# Redesigning a minibinder against the protease Prp

The starting design is a 66-residue minibinder with three helices, set against the ribosomal processing cysteine protease Prp from an Acholeplasmataceae bacterium.

Target sequence: MIKVNVDLNKNFKVKTLKLSGHSGYDVIGKDIVCSAVSTAMYVSVGLLEKAGCNFDFKEHPNSVKMQLSINKSDQLTDLVLDNLVETLEGIEIQYPDNLKIVKIGG

Starting design: SPSRSSRILKIMAKNGGSEEDAKEVFTEILVEAGMSEEEASRVAQELLDEYGPKFLRWMRLFARSQ

The binder's first two helices rest on a helical face of the target. The third runs past target Tyr42 and places binder Phe62 in a hydrophobic pocket. All structures and outcomes here are computed, and none has been confirmed by experiment.

Each variant is made from, and compared with, the reference: the best design so far, initially the starting one. Residues belong to the binder unless marked as the target's.

## Valine 25 to threonine, arginine 64 to leucine

Val25 touches target Thr39, and Arg64 lies against target His22 with a backbone hydrogen bond. Would this variant be expected to bind less well than the reference?

Result: Yes, much weaker binding is predicted. No reliable pose emerges, so contacts cannot explain the loss.

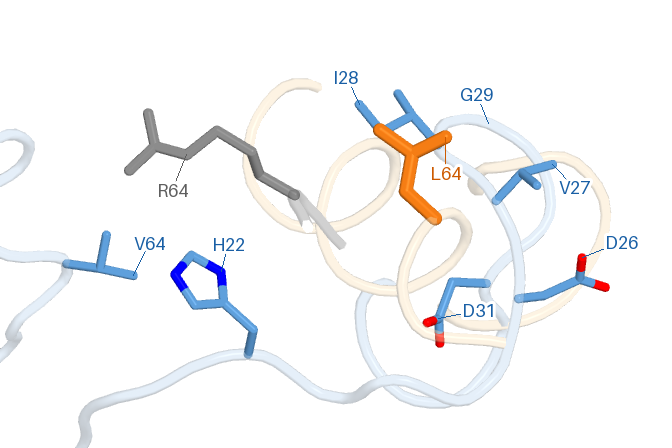
Arginine 64 (gray) to leucine (orange), overlaid on the earlier pose, with target residues including His22 and Ile28 in blue. The close-ups each come from a single predicted structure, whose polar contacts are dashed; a bond that most other predictions lack is treated as absent in the text.

## Alanine 22 to serine, arginine 57 to histidine, alanine 63 to glutamate

Ala22 grazes target Thr39, Arg57 meets target Pro61, and Ala63 sits against target Ile28 and Cys34. Is this variant predicted to be a poorer binder than the reference?

Result: Yes, it is predicted to be poorer. Its placement is uncertain, though glutamate may fit badly near target Asp31.

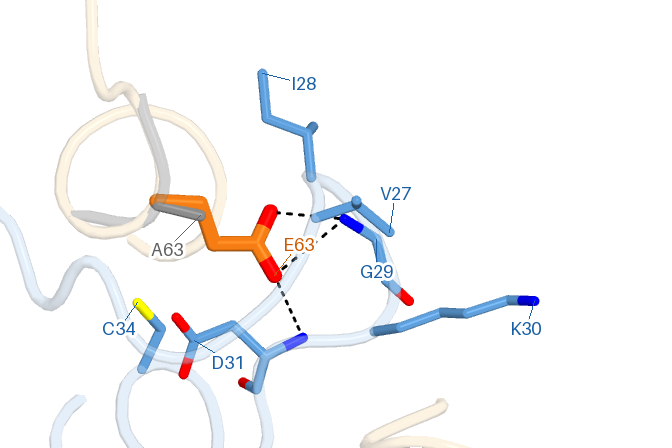
Alanine 63 to glutamate, with target Ile28, Asp31 and Cys34.

## Phenylalanine 26 to leucine, arginine 60 to methionine, leucine 61 to serine

Phe26 covers target Thr39 and Val43, Arg60 touches target Ile28, and Leu61 contacts target His22 and Pro61. What consequence would you predict for target engagement?

Result: Far weaker engagement is expected. The binder cannot be placed with confidence; shrinking two hydrophobic side chains may contribute.

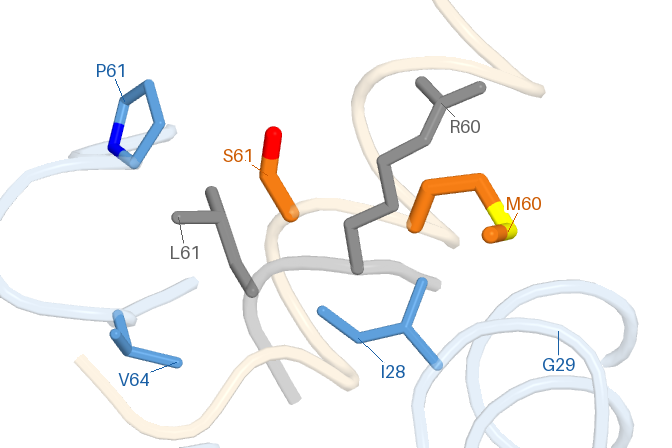
Leucine 61 to serine and arginine 60 to methionine, with target Ile28 and Pro61.

## Leucine 9 to phenylalanine, tyrosine 51 to leucine

Leu9 touches target Gln94 and Tyr95. Tyr51 lies over target Tyr42, Val45 and Gly46 and hydrogen-bonds to target Glu49. Do these replacements weaken modelled binding?

Result: Yes, in the prediction they do. Phe9 meets target Ile91 and Gln94, while Leu51 touches target Tyr42 and Val43 without the hydrogen bond. The pose shifts and Ser5, Ser6 and Ile8 lose contacts, perhaps because the new ring displaces the first helix.

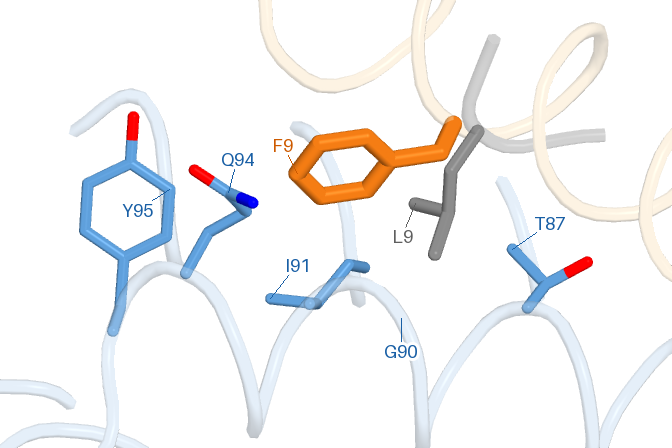
Leucine 9 to phenylalanine, with the old binder overlaid on the new pose beside target Ile91 and Gln94.

## Glycine 16 to alanine, glutamate 50 to methionine

Gly16, in a loop, skims target Gly29, Lys30 and Ser35, and Glu50 sits near the like-charged target Glu49. Could you tell me whether these replacements improve predicted affinity?

Result: No, predicted affinity drops. There is no dependable pose, but the loop may need glycine's flexibility.

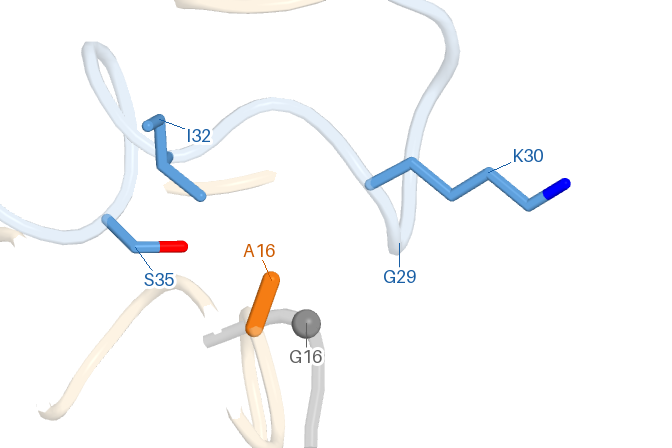
Glycine 16 to alanine, with target Gly29, Lys30 and Ser35.

## Glutamate 46 to arginine, tyrosine 51 to phenylalanine, phenylalanine 62 to leucine

Glu46 forms a salt bridge with target Lys50, and Tyr51 bonds to target Glu49. Phe62 nestles among target Ile2, Leu19, Cys34, Val64 and Met66. Would weaker binding be expected?

Result: Yes, weaker binding is expected. The pose is unresolved, but arginine cannot keep that salt bridge and phenylalanine lacks tyrosine's hydroxyl, either of which could matter.

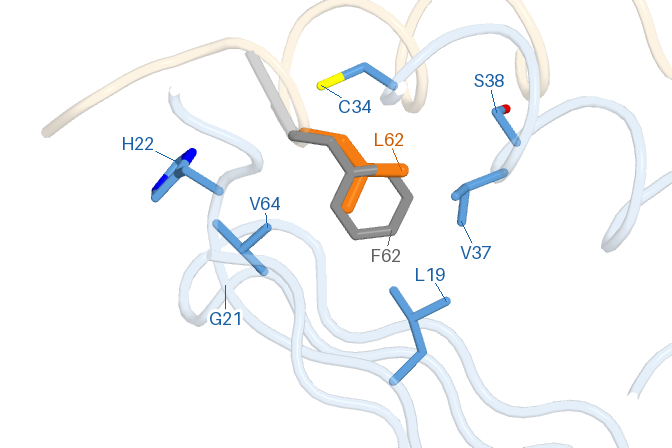
Phenylalanine 62 to leucine, with target Leu19, Cys34 and Val64.

## Arginine 4 to lysine, alanine 63 to proline

Arg4 leans on target Asn83, and Ala63 on target Ile28 and Cys34. Is this variant predicted to be a poorer binder?

Result: Yes, it is modelled as poorer. Lys4 hydrogen-bonds to target Asn83, but Pro63 only brushes target Asp26 and Asp31, and Trp58 loses its bond to target Glu59. Proline may distort the end of the helix.

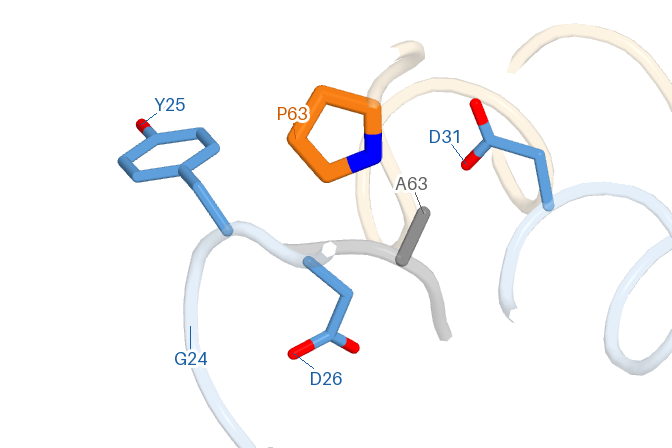
Alanine 63 to proline, with the old binder overlaid on the new pose beside target Asp26 and Asp31.

## Phenylalanine 62 to isoleucine, arginine 64 to alanine

Phe62 fills the pocket and bonds backbone to backbone with target Ser23, while Arg64 rests on target His22. What would you predict for engagement?

Result: Weaker engagement is predicted. The backbone bonds survive, but Ile62 loses target Leu19, Val64 and Met66, and Ala64 no longer lies against target His22. The shorter side chains plausibly bury less surface.

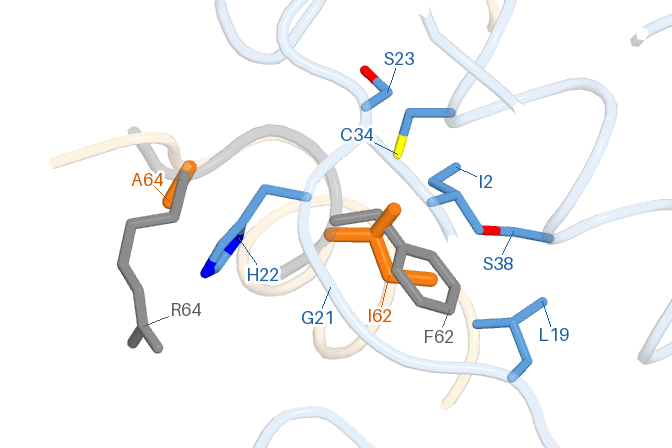
Phenylalanine 62 to isoleucine and arginine 64 to alanine, with target Ile2, His22 and Cys34.

## Serine 5 to alanine, isoleucine 8 to leucine, tyrosine 51 to lysine, phenylalanine 62 to histidine

Ser5 touches target Gly90 and Ile8 target Ala36. Tyr51 spans the target helix from Tyr42 to Glu49, and Phe62 occupies the pocket. Does this set weaken computed binding?

Result: Yes, it is predicted to. Lys51 forms a salt bridge with target Glu49 and His62 bonds to the backbone of target Gly21, but both lose packing, and Trp58 loses hydrogen bonds. The new polar contacts seem insufficient compensation.

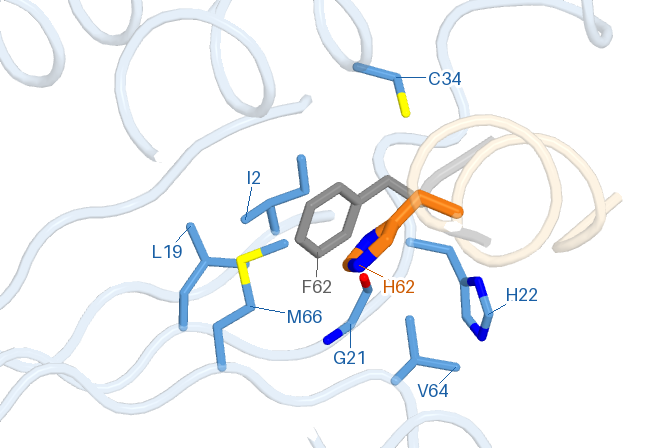
Phenylalanine 62 to histidine, with target Gly21 and Val64.

## Arginine 4 to leucine, methionine 12 to phenylalanine, phenylalanine 55 to alanine, methionine 59 to alanine

Arg4 meets target Asn83, and Met12 covers target Ile32, Ser35, Ala36 and Thr39. Phe55 touches target Ser38 and Thr39, and Met59 target Ser35. Could you tell me whether predicted affinity improves?

Result: Yes, predicted affinity improves greatly, and this variant becomes the reference. Phe12 keeps methionine's partners, while Leu4 makes little contact. Ala55 gains a backbone hydrogen bond to target Ser38 and touches target Tyr42, and Ala59 meets target Cys34. Small side chains may let the third helix settle closer, though no replacement can be credited alone.

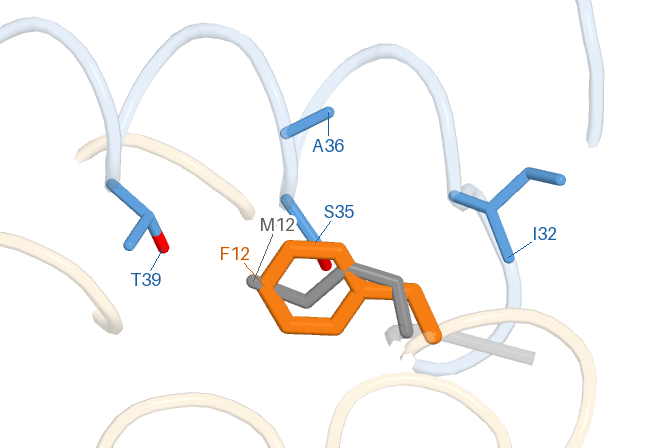
Methionine 12 to phenylalanine, with target Ile32, Ser35, Ala36 and Thr39.

## Glycine 17 to serine, tryptophan 58 to phenylalanine, phenylalanine 62 to methionine

Gly17 hardly reaches target Ser35. Trp58 hydrogen-bonds to target Tyr42 and Glu59, beside the pocket holding Phe62. Would this variant be expected to bind less well?

Result: No; better binding is expected, and it becomes the reference. Ser17 hydrogen-bonds to target Ser35. Phe58 gives up tryptophan's bonds but stays against target Tyr42, Val64, Lys65 and Met66. Met62 reaches target Ile2, Cys34, Val37 and Ser38, suggesting that a long, flexible, nonpolar chain suits the pocket.

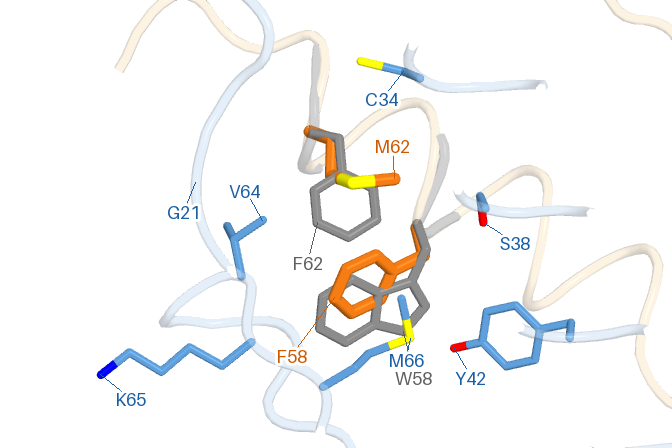
Phenylalanine 62 to methionine and tryptophan 58 to phenylalanine, with target Cys34, Tyr42 and Val64.

## Glutamate 32 to aspartate, alanine 33 to leucine

Both residues graze target Asn83, and Ala33 also skims target Leu79. Is this variant modelled as a poorer binder than the reference?

Result: No, it is predicted to be better and is carried forward as the reference. Asp32 hydrogen-bonds to target Asn83, and Leu33 rests on target Leu79 and Asn83. Together they appear to secure a loose edge of the interface.

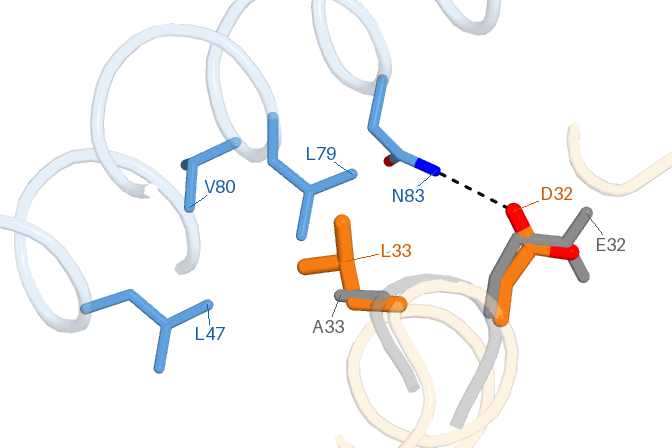
Alanine 33 to leucine and glutamate 32 to aspartate, with target Leu79 and Asn83.

## Leucine 9 to isoleucine, phenylalanine 12 to isoleucine, tyrosine 51 to aspartate, leucine 61 to phenylalanine

Leu9 and Phe12 share target Ile32 and Ala36, Tyr51 bonds to target Glu49, and Leu61 touches target Pro61 and Val64. What would you predict for engagement?

Result: Predicted engagement is far weaker. No trustworthy pose results, but aspartate may repel target Glu49, and the isoleucines may fit the first helix poorly.

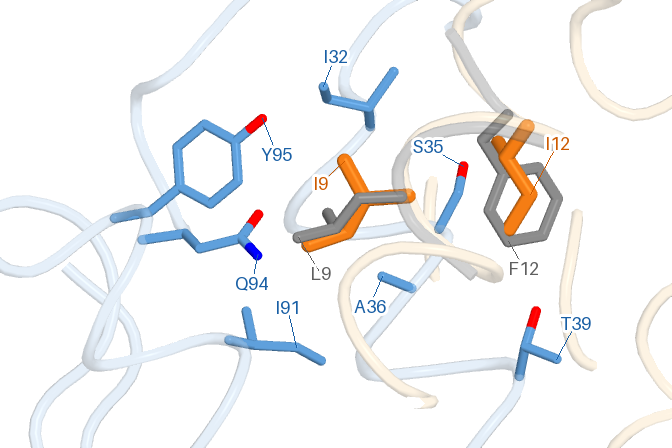
Leucine 9 and phenylalanine 12 to isoleucine, with target Ile32, Ala36 and Tyr95.

## Isoleucine 8 to leucine, leucine 47 to isoleucine

Ile8 touches target Ala36, and binder Leu47 faces target Gly46 and Leu47. Do these replacements weaken predicted binding?

Result: No, modelled binding looks about the same, and the reference stays. Leu8 only brushes target Thr87, while Ile47 meets target Val43, Gly46 and Lys50. Small gains and losses apparently balance.

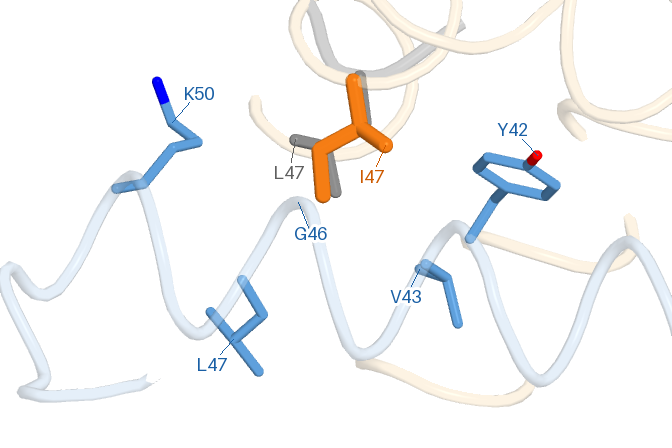
Leucine 47 to isoleucine, with target Val43, Gly46 and Lys50.

## Serine 18 to threonine, lysine 23 to arginine, leucine 47 to isoleucine

Ser18 and Lys23 have no consistent target partner, and binder Leu47 lies against target Gly46 and Leu47. Could you tell me whether this set improves computed affinity?

Result: No, predicted affinity is roughly steady, so the reference is kept. Thr18 and Arg23 remain uninvolved. Ile47 adds target Val43 and Lys50, yet seems no more useful than leucine.

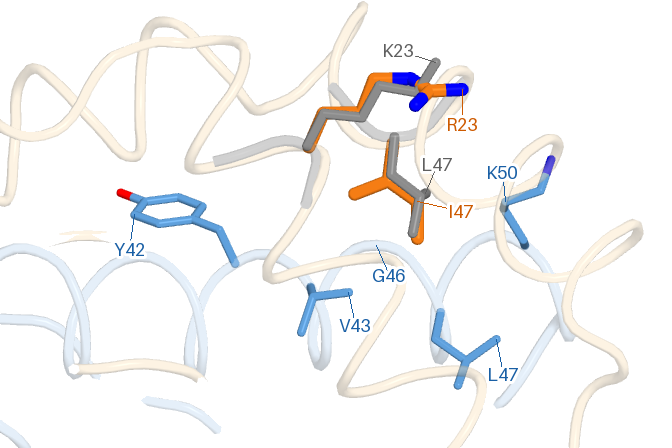
Leucine 47 to isoleucine and lysine 23 to arginine, with target Val43 and Lys50.

## Isoleucine 8 to leucine, glutamate 50 to glutamine, tyrosine 51 to isoleucine

Ile8 touches target Ala36. Glu50 lies near target Glu49, to which Tyr51 bonds. Would weaker binding be expected here?

Result: Yes, much weaker binding is predicted. Gln50 finds no stable partner, and Ile51 retains only target Tyr42. Since Leu8 also appears in a neutral variant, losing tyrosine's ring and hydroxyl is a likely cause, though Gln50 may contribute.

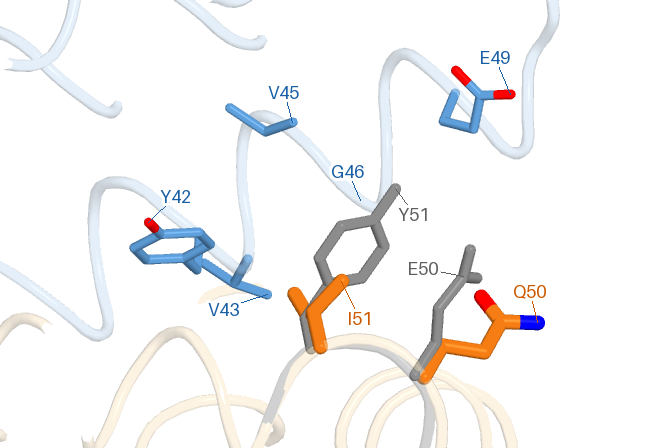
Tyrosine 51 to isoleucine and glutamate 50 to glutamine, with target Tyr42 and Glu49.

## Serine 6 to threonine, glutamate 50 to histidine, alanine 59 to valine

Ser6 hydrogen-bonds to target Gln94, Glu50 neighbors target Glu49, and Ala59 touches target Cys34. Is this variant predicted to be a poorer binder?

Result: Yes, it is computed to be poorer. Thr6 and Val59 keep those contacts and His50 grazes target Glu49, but Ser5, Ile29 and Ala55 lose some packing. Valine's bulk may disturb a close fit.

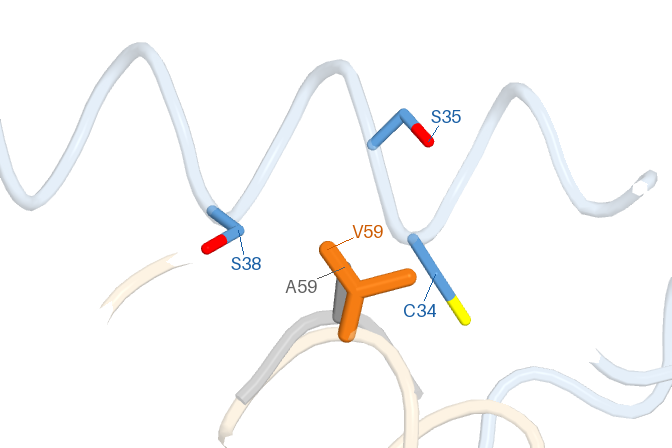
Alanine 59 to valine, with target Cys34, Ser35 and Ser38.

## What does this target want from a binder?

The best design is the variant that introduces Asp32 and Leu33. It also carries Leu4, Phe12, Ser17, Ala55, Phe58, Ala59 and Met62, has a confidently modelled interface, and is predicted to bind far better than the start.

Final design: SPSLSSRILKIFAKNGSSEEDAKEVFTEILVDLGMSEEEASRVAQELLDEYGPKALRFARLMARSQ

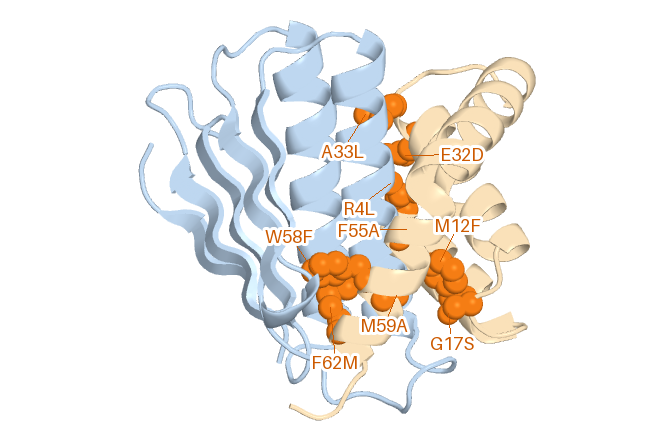
The final complex, with the target pale blue, the binder pale orange and side chains changed from the start as orange spheres.

Because the replacements come in groups, preferences at single positions are inferences. The third helix carries much of the interface. There the predictions favor tyrosine at 51, combining a broad ring with a bond to target Glu49, and small residues at 55 and 59. They also favor an aromatic ring at 58, leucine at 61, and a nonpolar side chain with reach, such as methionine, at 62.

Elsewhere they favor large hydrophobic residues at 12 and 26, leucine at 33, and hydrogen-bonding side chains at 17 and 32 for target Ser35 and Asn83.

They disfavor variants that replace Tyr51 or Arg64, put leucine, isoleucine or histidine at 62, or put glutamate or proline at 63. Even Glu50, despite the like charge beside it, seems best kept, since every variant that replaces it is predicted to bind less well.